Side-chain changes in a nanobody designed against ribosomal protein S11

A tryptophan on a β-strand stood at the centre of the site addressed on ribosomal protein S11 from the red algal order Gelidiales. The binder was a nanobody (VHH) of 119 residues. All structures and binding effects described here were computed, and none was measured.

Target sequence: MTNINYSKSLLLKVYFQPTNILFTLTFLEGSIVFWTSVGMWKIRGTKKLTLAAIEIALKAIFKKVAQLNCKFLHIELCGFNKNKKTITKLLKSGSTKIRSISDKTSNPHNGCRKKKSRRI

Starting nanobody sequence: QLQLVESGGGLVQAGGSLRLSCTASGRPDVMGWFRQGPGKEREFVALIIIGFGIIYYADSVKGRFTISRDNAKNTLYLQMNSLKSEDTAVYYCAANNSSEGEVGEFKYWGKGTRVTVSS

Co-folded model of the target and the binder:
């Protein structure tokens, strides 16, 4: 009961990497609810993301959005991937609650939070 | 399958700092910190989605706590600054070996480490 509010809006962030895509679902204030990545659906013997894997990940996202019964869905895209146009089309067709889609891919400050990896 | 061992808890004055550590015995896809204060429900503190390096914090700790990870040692850290009495809790490390999940659905848990913040 603590984090579900049927009148709240959700924010879907899509993080693109060359060989993987991460979806994170938060409330607008930033509280993380759900996440999934396309890479977990990859089939052995290929390093490429498949349309089937993308659709599975998006289905999980839309299922969670429906369970939360939000008022609006806001979408932010961050980074580059060859599937970006396809994902944008699938997102637009997958939910009628979408209020906005914006691309936050900017340099040098991506607008997307990303932890630097360092070896010690 | 995944074993998690926390350390670094203790007694600290309000306004002080403390660093928690959690070492994993496997290869998690997501790691995080939760806490449970006296008489309260367990609540989310912070997580990292490994591979992407994406970090989320609970609003109550944002700006004061920093999560970081040493991949070579398979160790997650929680640097806690500007501690308040309401940060008093048992802090639990949690992990999943799946890159799909939700905050209430972590599968693997450590035994916890106690943090007490005195006025």
């Amino acid at each position: 009961m603590t984090n579900i509010n049927y009148s709240k809006s959700l924010l879907l962030k899509v993080y693109f990497q060359p060989t993987n895509i991460l979806f994170t679902l938060t409330f607008l204030e930033g509280s993380i609810v759900f996440w999934t990545s396309v890479g977990m659906w990859k089939i052995r013997g290929t390093k490429k993301l498949t349309l089937a894997a993308i659709e599975i990940a998006l289905k999980a996202i839309f299922k969670k959005v429906a369970q939360l019964n939000c008022k609006f869905l806001h979408i932010e895209l961050c980074g580059f991937n060859k599937n970006k146009k396809t994902i944008t089309k699938l997102l637009k067709s997958g939910s009628t609650k979408i209020r906005s889609i914006s691309d936050k891919t900017s340099n040098p400050h991506n607008g997307c939070r990303k932890k630097k990896s360092r070896r010690i | 399958q995944l074993q998690l061992v926390e350390s670094g808890g203790g007694l600290v004055q309000a306004g002080g700092s403390l660093r928690l550590s959690c070492t994993a015995s496997g290869r998690p896809d997501v790691m995080g910190w939760f806490r449970q204060g006296p008489g309260k429900e367990r609540e989310f503190v912070a997580l990292i989605i490994i591979g992407f390096g994406i970090i989320y914090y609970a609003d109550s700790v944002k700006g004061r706590f920093t999560i970081s990870r040493d991949n070579a040692k398979n160790t997650l850290y929680l640097q806690m600054n500007s501690l308040k009495s309401e940060d008093t809790a048992v802090y639990y490390c949690a992990a999943n070996n799946s890159s799909e999940g939700e905050v209430g659905e972590f599968k693997y848990w450590g035994k916890g480490t106690r943090v007490t913040v005195s006025s």

Residues were numbered sequentially along each chain, not by an antibody scheme. In the starting model, binder V30, L47, I49 and F106 surrounded target W35, while binder G101 and V103 formed backbone hydrogen bonds with target W35 and V33. Binder F52, I54 and Y56 covered an adjoining patch around target Y15, L22 and T24. Each variant was made from the baseline, the best design up to that point, and compared with it.

Relative to the baseline, the V103F variant was predicted to bind far worse. Binder V103 had rested against target I32 while pairing its backbone with V33, but with phenylalanine the nanobody could not be placed reliably. A compact, β-branched residue probably suited this strand pairing better than a bulky ring.

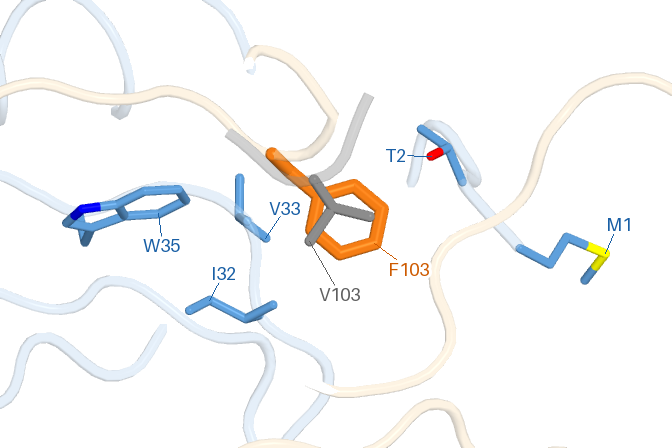
Binder V103F is shown near target I32, V33 and W35, with the old side chain in gray, the new one in orange and target residues in blue. The close-ups each come from a single predicted structure, whose polar contacts are dashed; the discussion ignores those that don't recur across predictions.

The model estimated that F106W greatly diminished binding. Binder F106 had lain against target W35, and the variant had no well-defined binding mode. The larger indole may not have fitted among the other side chains around that tryptophan.

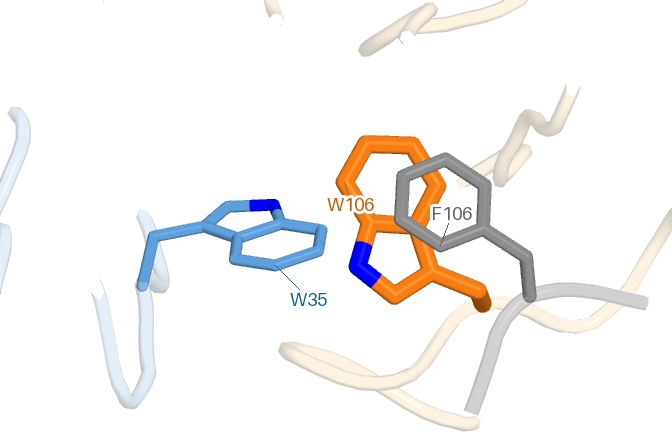
Binder F106W is shown beside target W35.

When F52M was assessed, the variant fell far below the baseline in predicted binding. Binder F52 had touched target Y15, Q17, N20, I21 and L22, whereas methionine gave no dependable complex. A flexible chain was presumably a poor substitute for a flat ring across this patch.

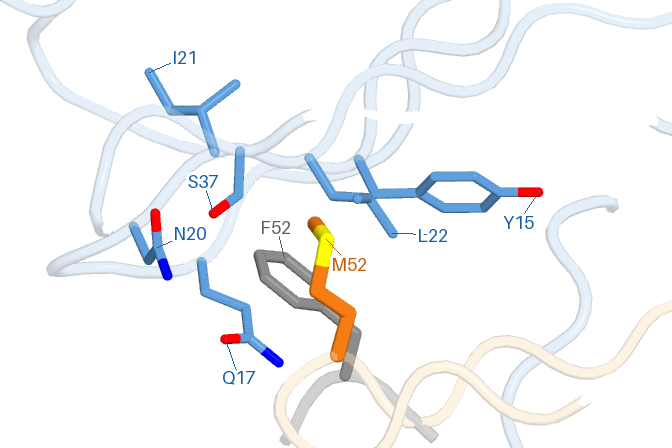
Binder F52M is laid onto the baseline pose with target Y15, Q17, N20, I21 and L22.

Per the model, binding after F52V moved sharply downward. The ring's contacts with target Y15 and its neighbours gave way to an uncertain placement. Together with the methionine result, this suggested that hydrophobic character alone was insufficient at binder position 52.

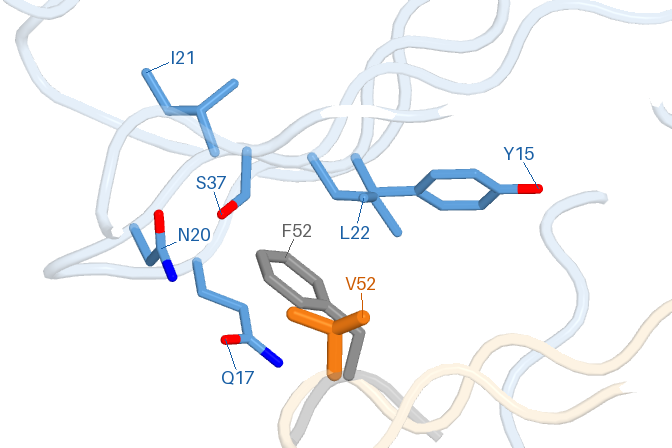
Binder F52V is laid onto the baseline pose with target Y15, Q17, N20, I21 and L22.

Judged against the baseline, E102F conferred diminished predicted binding. Binder E102 had formed a salt bridge with target K64 and leaned on F34, while the phenylalanine only grazed target W35 and M40. The hydrogen bond from binder E100 to target T36 also disappeared. The ring apparently offered too little to replace these polar interactions.

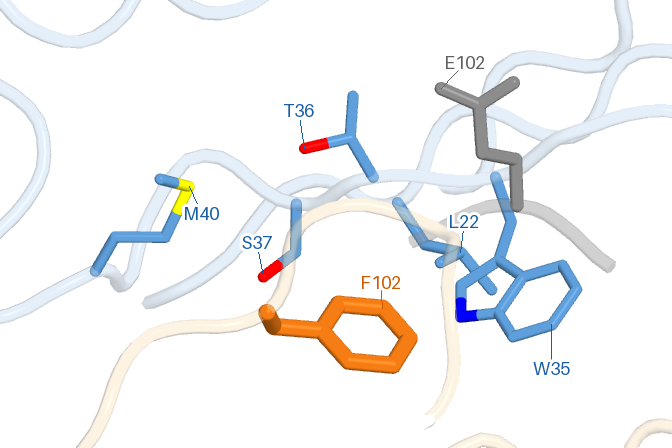
Binder E102F is shown with target W35, T36 and M40, the old binder being laid onto the new pose.

The variant combining F52N and E100Y was expected to bind far worse than the baseline. Binder F52 had covered the patch around target Y15, and binder E100 had met target F34, T36 and M40, with a hydrogen bond to T36. No reliable arrangement emerged for the variant. Loss of the F52 ring was a plausible cause, although the two changes were not separated.

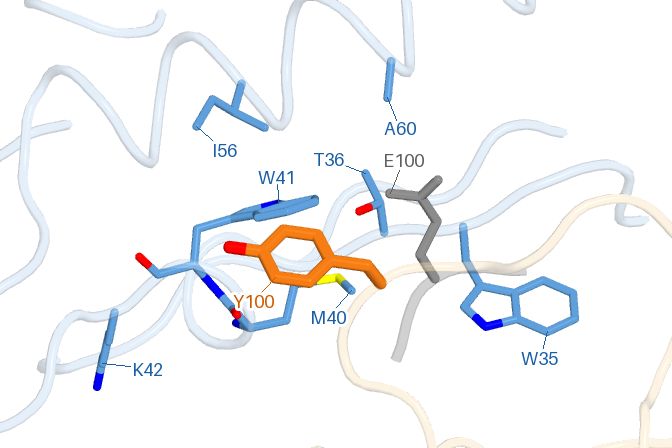
Binder E100Y is laid onto the baseline pose near target W35, T36 and M40.

For G53P with Y56R, the model estimated a large loss of binding. Binder G53 had made no persistent target contact, but Y56 had hydrogen-bonded to target Y15 and T24 and lain against T24, T26 and I32. The variant's position on the target was unresolved. Proline could have strained the loop, arginine could have fitted this uncharged surface poorly, or both.

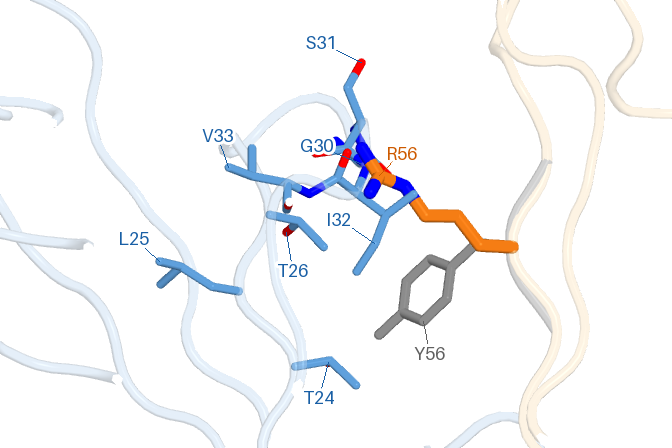
Binder Y56R is laid onto the baseline pose near target T24, T26 and I32.

On assessment, E102D outperformed the baseline in predicted binding and was carried forward. Aspartate kept the salt bridge to target K64 and gave up the glutamate's contact with target F34, while binder V103 gained packing against target V33. Read alongside E102F, this suggested that the charge mattered and that a shorter side chain let the neighbouring residue settle closer.

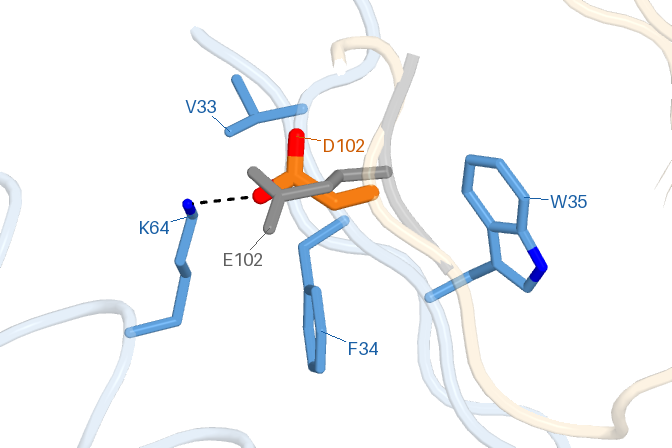
Binder E102D is shown with target V33, F34, W35 and K64.

Modelled binding after V30A with F106W dropped far below the new baseline. Both original binder residues had touched target W35, and the variant could not be positioned with confidence. F106W had already been strongly unfavorable alone, so the effect of V30A remained unknown. Any room freed by alanine evidently did not rescue the larger ring.

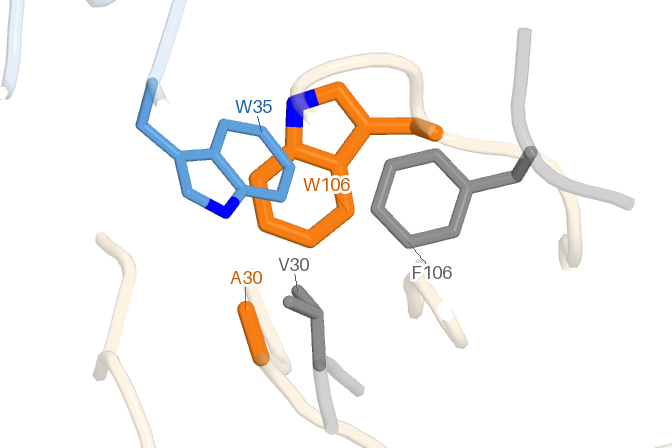
Binder V30A and F106W are shown around target W35.

Against the baseline, I55K conferred weaker predicted binding. Neither side chain made a lasting target contact. Elsewhere, binder E100 lost its hydrogen bond and packing with target T36 and came to touch W41, while binder D102 gained contact with target F34. The effect may have been indirect, but the contacts did not show how it arose.

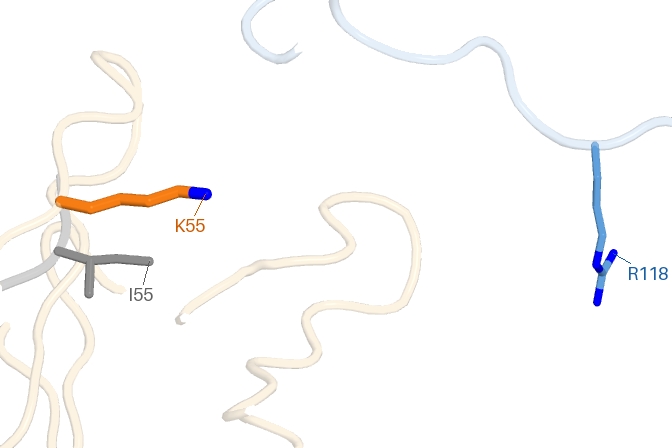
Binder I55K is shown with target R118.

Relative to the baseline, I49V was predicted to bind much more weakly. Binder I49 had bridged target L22 and W35, and the valine variant lacked a trustworthy pose. Removing a single methylene group may have left a gap in the middle of the interface.

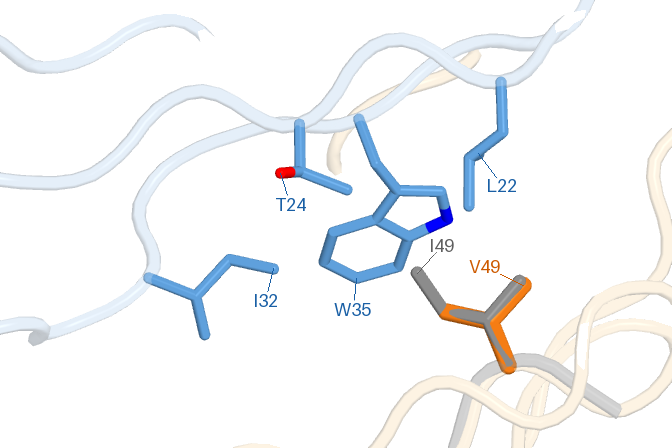
Binder I49V is laid onto the baseline pose with target L22, T24, I32 and W35.

The model estimated that L47I diminished binding. Leucine and isoleucine both lay against target I32 and W35, so the contacts did not explain the difference. Branching closer to the backbone may have fitted less comfortably.

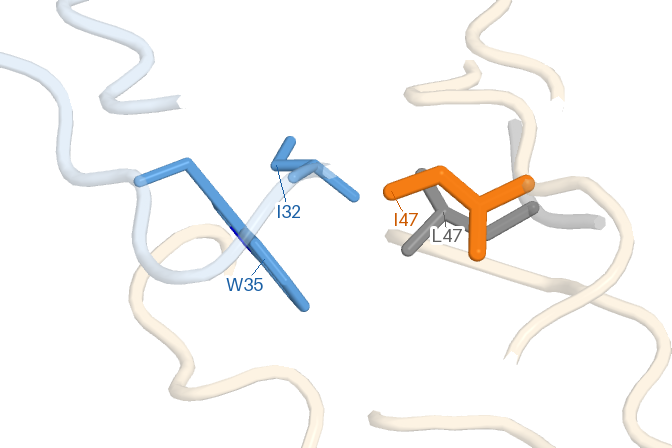
Binder L47I is shown with target I32 and W35.

When I54P was assessed, its computed binding trailed the baseline by a wide margin. Binder I54 had touched target Y15, L22 and K114 in the baseline, whereas proline left the complex poorly defined. Proline restricts the backbone and lacks an amide hydrogen, so it may have distorted the segment carrying binder F52 and Y56.

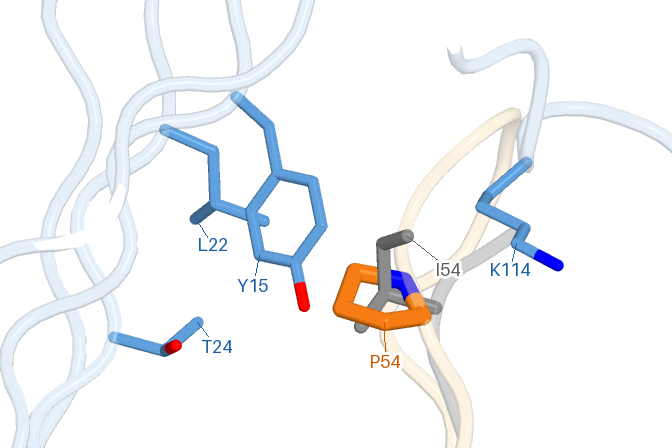
Binder I54P is laid onto the baseline pose with target Y15, L22, T24 and K114.

Per the model, binding after I54V moved upward, and this change joined E102D in the baseline. Valine retained the contacts with target Y15 and L22 but no longer reached K114. It probably preserved the useful packing and, unlike proline, the backbone shape. Whether leaving the lysine caused the gain was unclear.

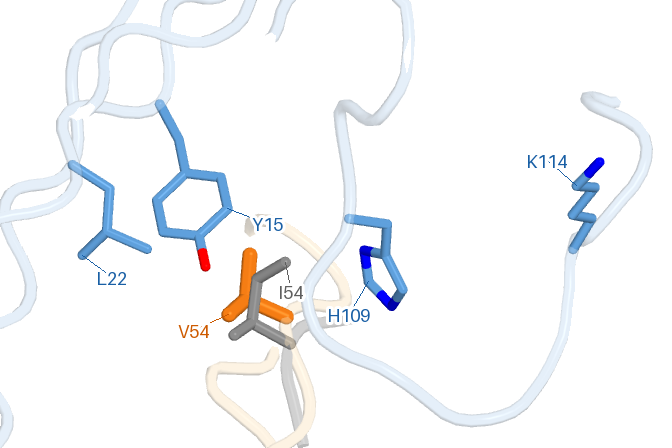
Binder I54V is shown with target Y15, L22, H109 and K114.

Judged against that baseline, F52Y with Y56F conferred greatly diminished predicted binding. Binder F52 had sat against target Y15, Q17 and N20 through L22, and binder Y56 had hydrogen-bonded to target Y15 and T24. The variant found no convincing placement. The hydroxyl added at position 52 may have been hard to accommodate, and the one removed at 56 could no longer form hydrogen bonds, but neither change was examined alone.

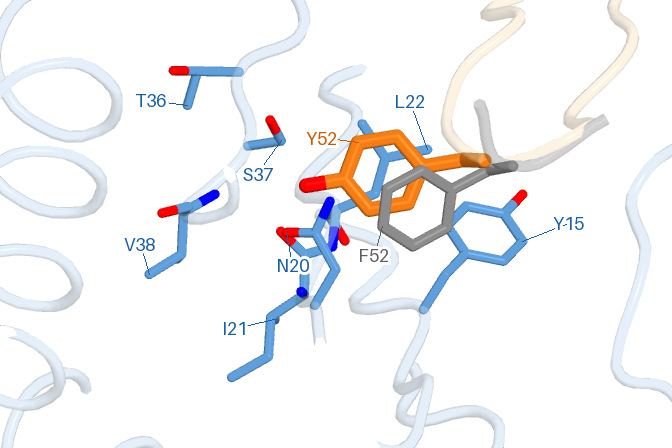
Binder F52Y is laid onto the baseline pose with target Y15, N20, I21 and L22.

The F106Y variant was expected to bind far worse than the baseline. Unlike phenylalanine, tyrosine kept no stable contact with target W35. The nanobody shifted, and binder L47 also lost touch with that tryptophan. As with F106W, a larger and more polar ring appeared ill suited to this cluster.

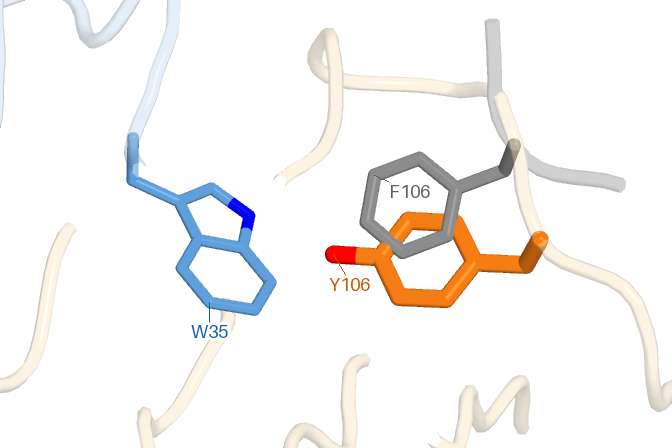
Binder F106Y is shown beside target W35.

The model estimated that D29N with S99Y boosted binding, and both changes were kept. Binder position 29 had no consistent target contact before or after. Binder S99 had hydrogen-bonded to target S37, including through the backbone, whereas Y99 lay against target G39. A glycine in a helix can leave room for an aromatic ring, but the gain could not be assigned to either change.

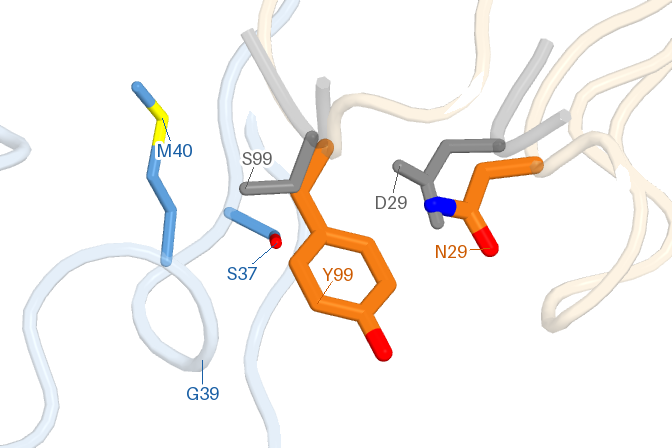
Binder S99Y and D29N are shown with target S37, G39 and M40.

The best design overall carried D29N, I54V, S99Y and E102D. It was predicted to bind far better than the starting nanobody, and its interface was modelled with confidence.

Final nanobody sequence: QLQLVESGGGLVQAGGSLRLSCTASGRPNVMGWFRQGPGKEREFVALIIIGFGVIYYADSVKGRFTISRDNAKNTLYLQMNSLKSEDTAVYYCAANNSYEGDVGEFKYWGKGTRVTVSS

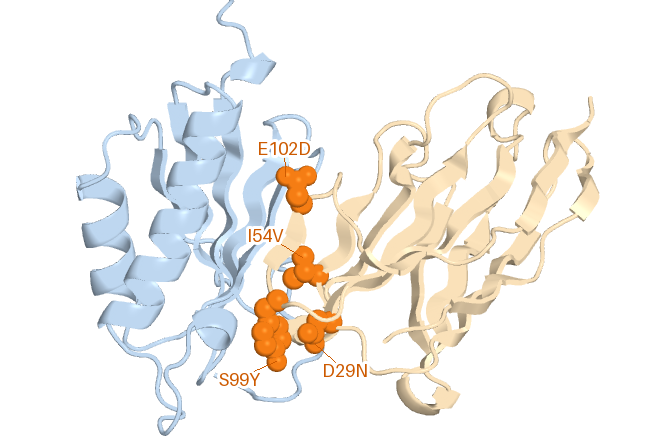
The whole final complex is shown with the target in pale blue, the binder in pale orange and the side chains that differ from the start as orange spheres.

The predictions favored a closely fitted nonpolar cluster around target W35, made of binder V30, L47, I49 and F106. Over target Y15, L22 and T24, they favored phenylalanine at binder position 52, a small branched valine at 54 and a hydrogen-bonding tyrosine at 56. Along the target strand, the preferred design retained backbone pairing through binder G101 and V103, a hydrogen bond from binder E100 to target T36, and a short acidic side chain at 102 facing target K64. Binder Y99 over target G39 was favored in combination with binder N29. The predictions argued against larger or more polar rings at binder position 106, loss of the ring at 52, shortening at 49, altered branching at 47, proline at 54, lysine at 55, and phenylalanine at 102 or 103.